# Nanobody designs against an Aequorivita RelE/ParE family toxin

The target was a type II toxin-antitoxin system RelE/ParE family toxin from Aequorivita.

Target sequence (possibly one domain of the protein): MDFNLEFSREADIEFNTIDCFFCAIGVGARFHKDFHLQMMRIQSNPFQFQVRYGDIRIVHLKDFKYSIHYNVVNETITVLRILNQHQSY

Starting nanobody, numbered sequentially along the chain: QVQLQESGGGLVQAGGSLRLSCAASGSISSFFLTGWYRQAPGKLRELVAAITGRGRTDYADSVKGRFTISRDNAKNTVYLQMNSLKAEDTAVYYCNAFVRRGRTFRNYWGQGTQVTVSS

Predicted starting complex, target first:
């Protein structure tokens, strides 16, 4: 099954800020790779990660201290937030 | 719609070299990430090398120092130069493009090219 994959407006802003930071310190490609790998895990089976709060599921990046918060509605995966693991949500 | 076509696979002796090509139907500099994956029989597909739209690269630990990803934007082609090949590198190699348009993402895959390394 091929789920549609998109960012919320808030996640888009967060991603761009994080990407700008990691590109500036020279690890942008590693960040893109890590992010893509986690997005592929989500897209292959968005239900494999349990709901944590509300209807939201969380996947952690492997090499960076950030987490992808997403939900699944009507065959669309929406990344709602991309948060530092020390942030409240 | 992005289409990807791999070429350059084949049979090679251990210690040898191959160069894989992935021709894309779109502008590869506009892709979020382009990369090479491989899958050996009975194993999961694994990332080998990736290149961002800005040209930054990253590699799996198992291929660092032996493989080089590069691109030719004029030809919309991504390359994987594979040197010092080992039997463990035998796999089907797939080209992938992770493409962002606005806030949506799409994954595109080639059909794969077989690389076989004999001892």
């Amino acid at each position: 099954m091929d789920f549609n994959l998109e960012f919320s407006r808030e996640a888009d802003i967060e991603f761009n800020t994080i990407d700008c930071f990691f590109c500036a310190i020279g690890v942008g490609a590693r960040f893109h790779k890590d992010f893509h790998l986690q997005m592929m895990r989500i897209q292959s089976n968005p239900f494999q990660f349990q709901v944590r709060y509300g209807d939201i599921r969380i996947v952690h990046l492997k090499d960076f201290k950030y987490s992808i918060h997403y939900n699944v509605v009507n065959e669309t995966i929406t990344v709602l937030r991309i948060l530092n693991q020390h942030q409240s949500y | 719609q992005v289409q990807l076509q791999e070429s350059g696979g084949g049979l090679v002796q251990a210690g040898g070299s191959l160069r894989l090509s992935c021709a894309a139907s779109g502008s590869i500099s506009s892709f979020f990430l382009t990369g090479w994956y491989r899958q050996a029989p009975g194993k999961l597909r694994e990332l080998v090398a990736a290149i961002t739209g800005r040209g930054r690269t990253d590699y799996a630990d198992s291929v660092k120092g032996r493989f080089t990803i590069s691109r030719d934007n004029a030809k919309n082609t991504v390359y994987l130069q594979m040197n010092s090949l080992k039997a463990e590198d035998t796999a089907v190699y797939y080209c992938n493009a992770f493409v962002r348009r606005g806030r949506t993402f799409r994954n595109y895959w080639g059909q794969g090219t077989q690389v076989t390394v004999s001892s």

All structures and binding effects described here were computed, and none was measured.

## 1. F32->S

The CDR1 replacement F32->S was expected to weaken the complex greatly. The phenylalanine had rested against target F15, H32 and F35, whereas serine only hydrogen-bonded to target H36, and binder Y37 lost its own bond to that histidine. A small polar group apparently could not make up for uncovering the aromatic patch. The starting design remained the current lead.

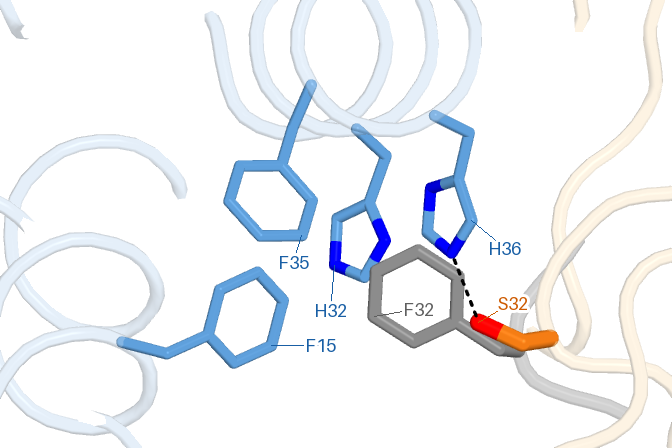
F32->S beside target F15, H32, F35 and H36, with the old side chain gray, the new one orange and target residues blue. The close-ups each come from a single predicted structure, whose polar contacts are dashed; the text counts only contacts that most of the models share.

## 2. F98->Y, T104->Y, N107->Y

With F98->Y, T104->Y and N107->Y in CDR3, predicted binding was far worse than that of the current lead. F98 had contacted target L5, F35, H36 and M39, T104 had grazed L5 and E6, and N107 had hydrogen-bonded to H36 and Q43. The variant could not be placed reliably, so crowding by the tyrosines was only a possible explanation. None was kept.

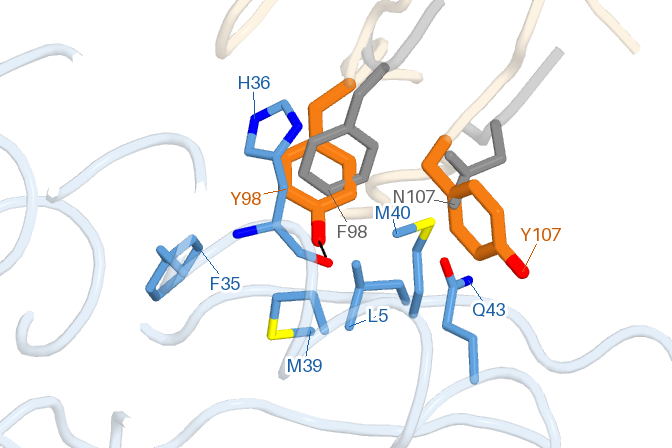
F98->Y and N107->Y with target L5, F35, H36, M39, M40 and Q43.

## 3. F32->M, T57->G, N107->D

The computed binding verdict for F32->M, T57->G and N107->D was an improvement. Methionine retained target F15 and H32, adding a backbone hydrogen bond to the latter, but lost F35. Glycine gave up a marginal CDR2 contact with target A29, while aspartate kept the bond to H36 and lay against it. Binder R100 also gained a bond to target N16. The benefit could not be assigned to one replacement, and all three entered the current lead.

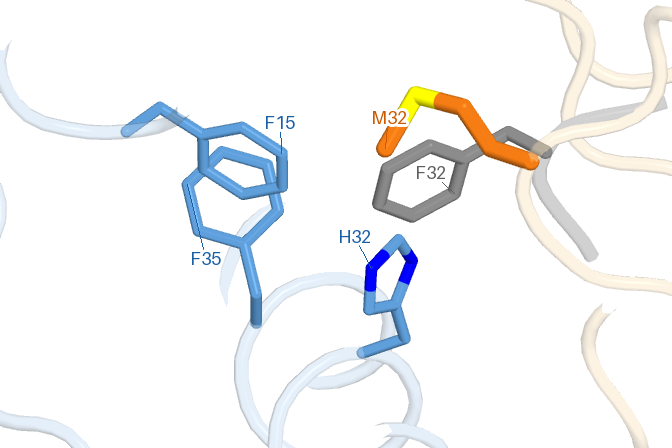
F32->M with target F15, H32 and F35.

## 4. M32->F, F105->W

The predicted affinity of the M32->F, F105->W variant came out ahead of the current lead. The restored phenylalanine regained target F35. In CDR3, tryptophan preserved the backbone hydrogen bond to target L5 and the contacts with L5 and F7, dropped E6, and reached F15 and F35. Together the rings plausibly covered the aromatic patch more completely. Both were carried forward.

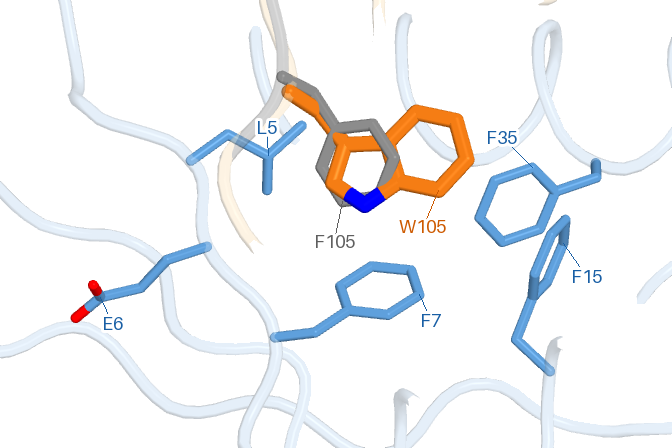
F105->W with target L5, E6, F7, F15 and F35.

## 5. F32->L

For the binder carrying F32->L, modelled association was strongly disfavored relative to the current lead. Leucine still met target F15 and H32 but missed F35, and binder R103 lost contact with target R9. With leucine at neighboring binder position 33, the flat ring seemed to suit this site better than a branched side chain. F32 was retained.

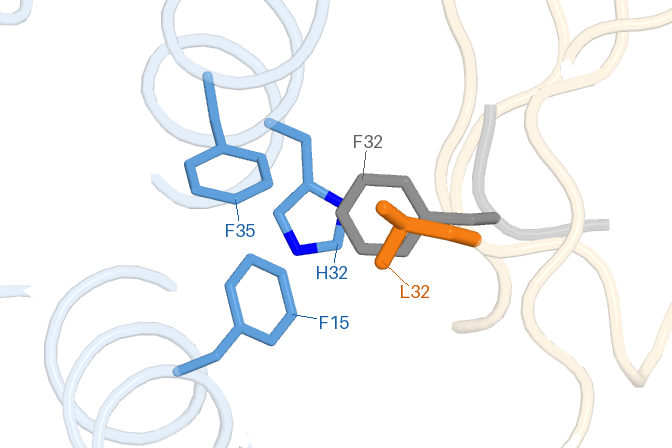
F32->L with target F15, H32 and F35.

## 6. Y59->L, F98->Y

The sequence containing Y59->L and F98->Y was predicted to bind more loosely than the current lead. CDR2 position 59 only brushed target K33 with either residue. Y98 kept target F35, H36 and M39 but lost L5, and binder D107 lost a hydrogen bond to target Q43. The added hydroxyl may have fitted poorly in this largely nonpolar site, although it was not tested alone. Neither replacement was adopted.

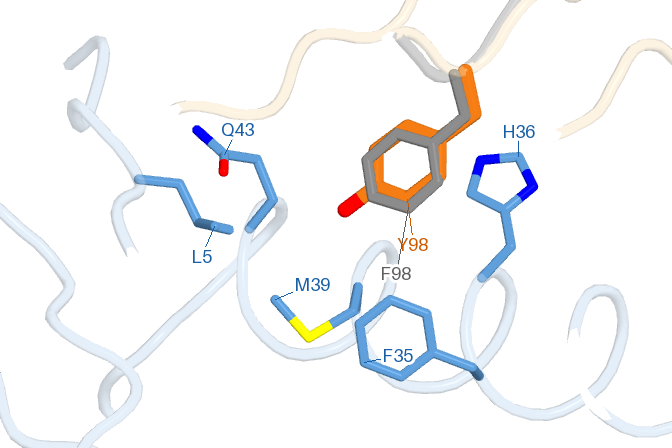
F98->Y with target L5, F35, H36, M39 and Q43.

## 7. R56->E

R56->E in CDR2 was expected to strengthen the complex. Arginine had skirted target G26 and A29, and glutamate lay just as lightly near G28 and A29, while binder F32 gained a backbone hydrogen bond to target H32. The contacts explained little, though a negative charge might have suited the approach to target R30 and K33. E56 joined the current lead.

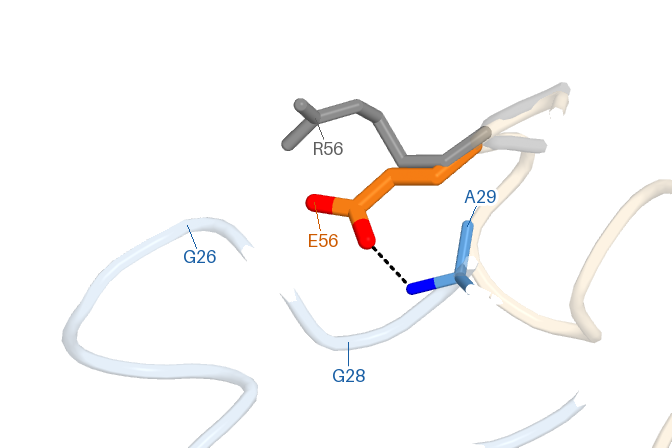
R56->E with target G26, G28 and A29.

## 8. G57->T

Predicted binding after G57->T was about on par with that of the current lead. Both residues made only glancing contact with target A29, although binder E56 settled against target G28. This CDR2 position appeared too peripheral for the choice to matter much, and glycine stayed.

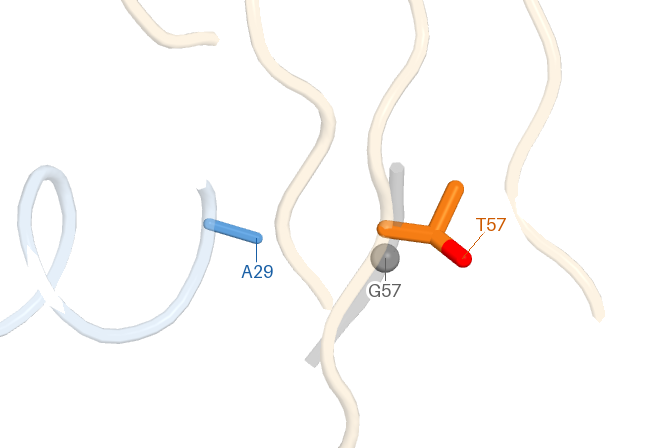
G57->T with target A29.

## 9. F32->T, L33->R

With F32->T and L33->R in CDR1, computed binding improved. Threonine gave up target F15 and F35 and scarcely reached H32. Where leucine had rested on target H32 and H36, arginine lay along H32 and K33 and hydrogen-bonded to H36. Binder E56 closed in on target G28 and A29, while binder D58 lost its salt bridge to K33.

Arginine's long chain and polar tip may have compensated for the missing ring, with binder W105 still covering the aromatic patch. Neither replacement was isolated, and the pair became part of the current lead.

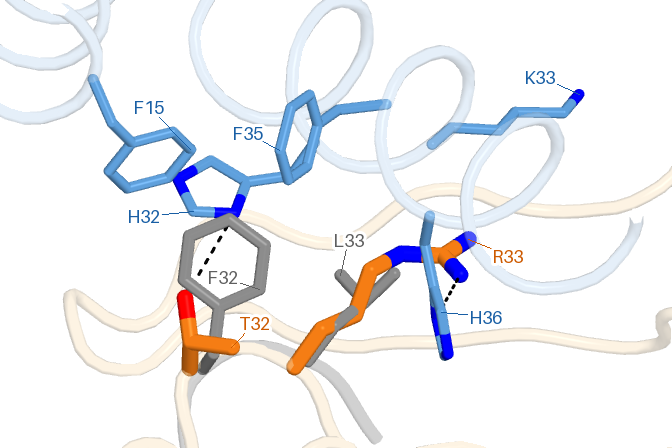
L33->R and F32->T with target F15, H32, K33, F35 and H36.

## 10. T32->H, N96->L, T104->K

The T32->H, N96->L, T104->K variant came out behind the current lead in predicted affinity. The new histidine reached target F15 and H32, and leucine at the base of CDR3 met H36 and M40. Lysine, however, lost threonine's hydrogen bond and close contact with target E6, forming no salt bridge in return. That loss may have outweighed the added contacts, but the effects could not be separated. The design was set aside.

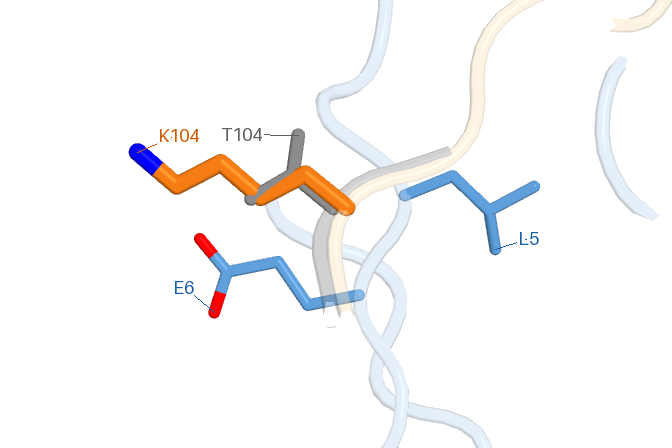
T104->K with target L5 and E6.

## 11. T52->L, D58->S, R100->G

With T52->L, D58->S and R100->G, modelled association was heavily disfavored relative to the current lead. In CDR2, T52 had contacted target H32 and D58 had contacted K33. In CDR3, R100 had formed a salt bridge with target D12 and a hydrogen bond with N16, which no glycine side chain could supply. The modelled placement was too uncertain to identify a cause, and nothing was kept.

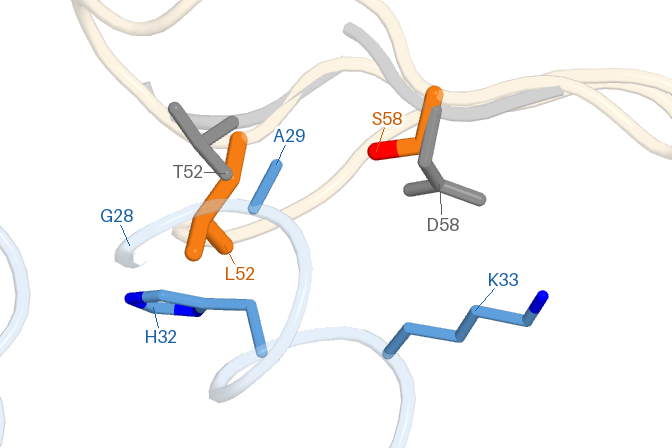
T52->L and D58->S, with the variant laid onto the earlier design's pose, beside target G28, A29, H32 and K33.

## 12. R33->D, R100->H, G102->N

The sequence containing R33->D, R100->H and G102->N was predicted to bind much more loosely. Aspartate bonded to target H32 but lost K33 and H36. Histidine met target F7 and F15 and hydrogen-bonded to D12, without the salt bridge or the bond to N16. N102 made no lasting contact, and binder F98 lost target L5 and F35. The shorter residues probably could not match the arginines' reach and charge. The current lead stood.

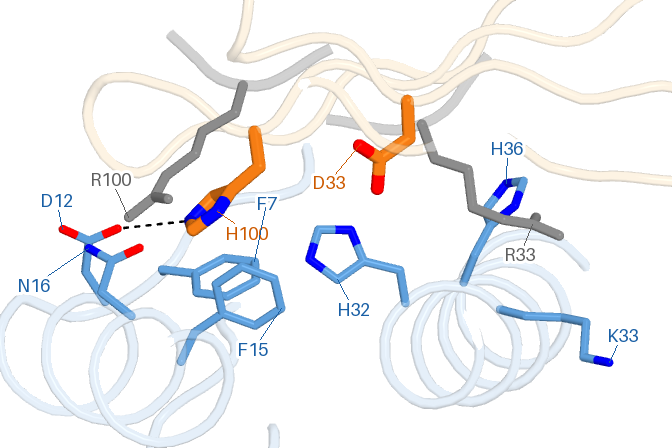
R100->H and R33->D with target F7, D12, F15, N16, H32, K33 and H36.

## 13. R33->L, R54->G

R33->L with R54->G was expected to weaken the complex substantially. Leucine touched target H32 and H36 but could not hydrogen-bond through its side chain, although binder Y37 took up a bond to H36. In CDR2, glycine removed R54's salt bridge to target D19 and its contact with C23. Either loss could have been responsible, and both arginines were retained.

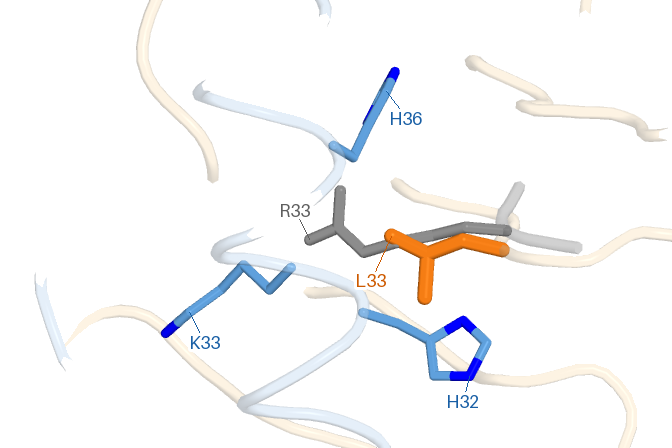
R33->L with target H32, K33 and H36.

## 14. R54->I, N96->E

After R54->I and N96->E, predicted binding was far poorer than that of the current lead, and no dependable binding geometry emerged. Isoleucine could not replace the charge pairing with target D19, and glutamate put a charge where asparagine had only grazed target H36. The result was consistent with a role for binder R54, without isolating it. Both replacements were discarded.

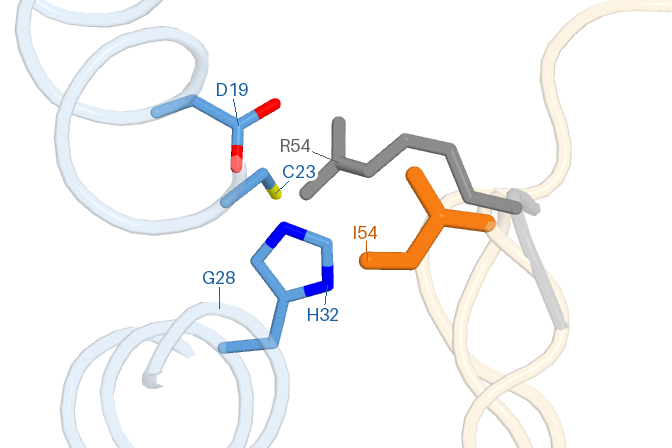
R54->I with target D19, C23, G28 and H32.

## 15. E56->D, F98->Y

The computed verdict for E56->D and F98->Y was a sharp worsening of binding. Aspartate shortened a side chain that had lain against target G28 and A29, and tyrosine added a hydroxyl at the site formed by target L5, F35, H36 and M39. The variant's orientation was unresolved, leaving its contacts unknown. Y98 had again accompanied a decline, always with other replacements. The current lead was unchanged.

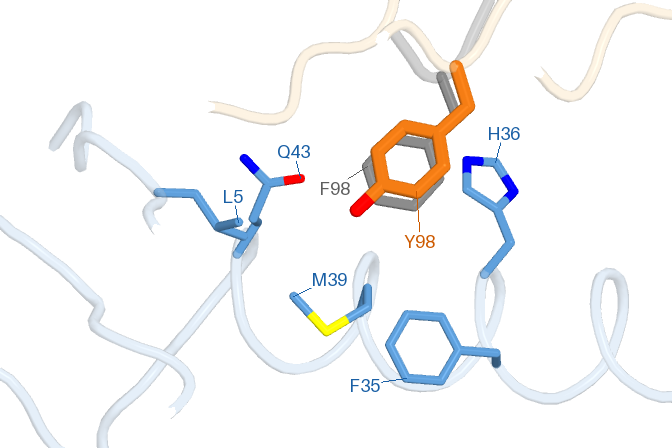
F98->Y with target L5, F35, H36, M39 and Q43.

## 16. R33->Q, E56->I

The predicted affinity of the R33->Q, E56->I variant fell far behind the current lead. Glutamine kept target H32 and the bond to H36, and exchanged close contact with K33 for a bond to its backbone. Isoleucine kept target A29 but lost G28. These modest differences did not explain so large a decline, though the removal of both charges may have mattered. Neither was carried forward.

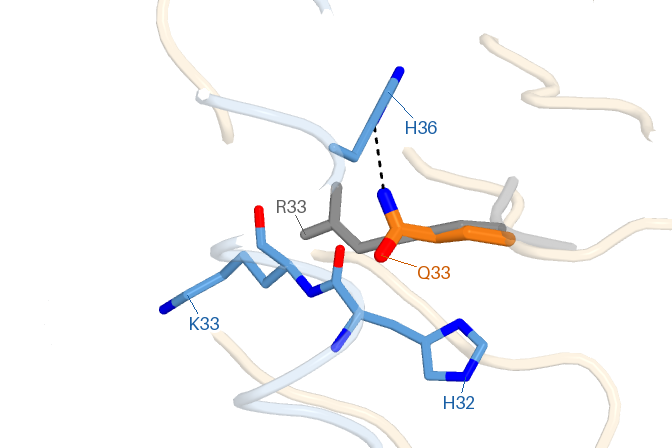
R33->Q with target H32, K33 and H36.

## 17. R103->V, W105->L

For the binder carrying R103->V and W105->L in CDR3, computed association was much less favorable. The backbone pairings with target F7 and L5 survived. Valine nevertheless lost arginine's additional bond to the F7 backbone and its contact with target R9, while leucine fell short of F15 and F35. Backbone pairing alone thus seemed insufficient, and the larger side chains were kept.

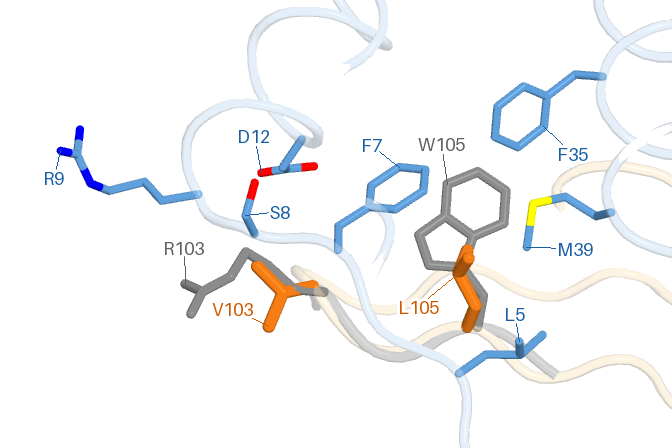
R103->V and W105->L with target L5, F7, S8, R9, D12, F35 and M39.

## 18. R100->Y, T104->N

The sequence containing R100->Y and T104->N was predicted to bind far less tightly. Like histidine earlier, tyrosine met target F7 and F15 and hydrogen-bonded to D12, at the expense of the salt bridge and the N16 bond. Asparagine lost the bond to target E6, and binder F98 lost target L5 and M39. New aromatic contacts apparently did not offset these losses, so the current lead was retained.

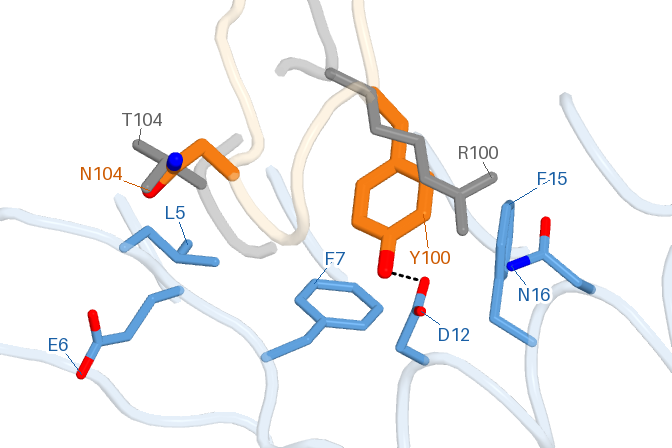
R100->Y and T104->N with target L5, E6, F7, D12, F15 and N16.

## 19. D58->E, W105->Y

D58->E with W105->Y was expected to weaken the complex markedly. Glutamate only skimmed target A29, R30 and K33, where aspartate had rested against K33. Tyrosine kept target L5 and F7 and gained a hydrogen bond to D12, but lost F15 and F35. With threonine at binder position 32, tryptophan's reach may have been especially valuable, although E58 could also have contributed. Neither replacement was adopted.

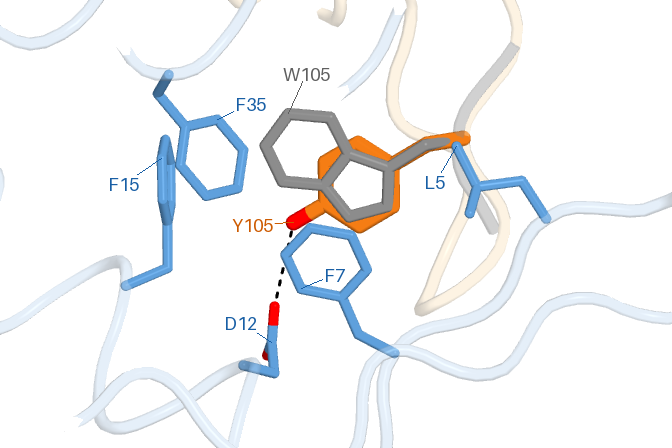
W105->Y with target L5, F7, D12, F15 and F35.

## Final design and target preferences

The best design overall was design 9, which differed from the start by F32->T, L33->R, R56->E, T57->G, F105->W and N107->D. Its predicted binding was far better than that of the starting nanobody, and its interface was modelled with confidence.

Final sequence: QVQLQESGGGLVQAGGSLRLSCAASGSISSFTRTGWYRQAPGKLRELVAAITGRGEGDYADSVKGRFTISRDNAKNTVYLQMNSLKAEDTAVYYCNAFVRRGRTWRDYWGQGTQVTVSS

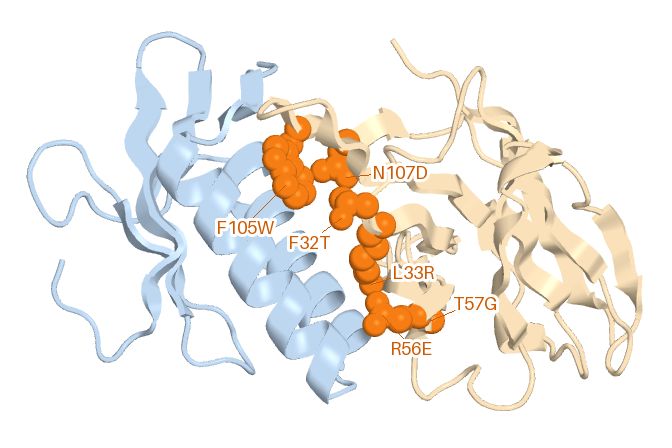
The whole final complex, with the target pale blue, the binder pale orange and the side chains that differ from the start as orange spheres.

The predictions favored a CDR3 that paired with the target strand at L5 and F7 and covered the adjoining nonpolar surface. Tryptophan at binder position 105 reached target F15 and F35, and phenylalanine at 98 occupied the site between L5, F35, H36 and M39. Binder position 32 favored phenylalanine over serine or leucine alongside L33, but accepted threonine in a design carrying R33 and W105.

Around this core, the predictions favored binder arginines at 33 for target H32, K33 and H36, at 54 for D19, at 100 for D12 and N16, and at 103 for the F7 backbone. Binder T104 supplied a hydrogen bond to target E6, and D107 bonded to H36 and Q43. Glutamate was preferred to arginine at binder position 56, whereas 57 tolerated glycine or threonine.

The predictions argued against tyrosine at binder position 98, smaller side chains at 105, and replacing the interface arginines, even where new contacts appeared in exchange. Most of these preferences came from combined replacements and were less certain for any one position.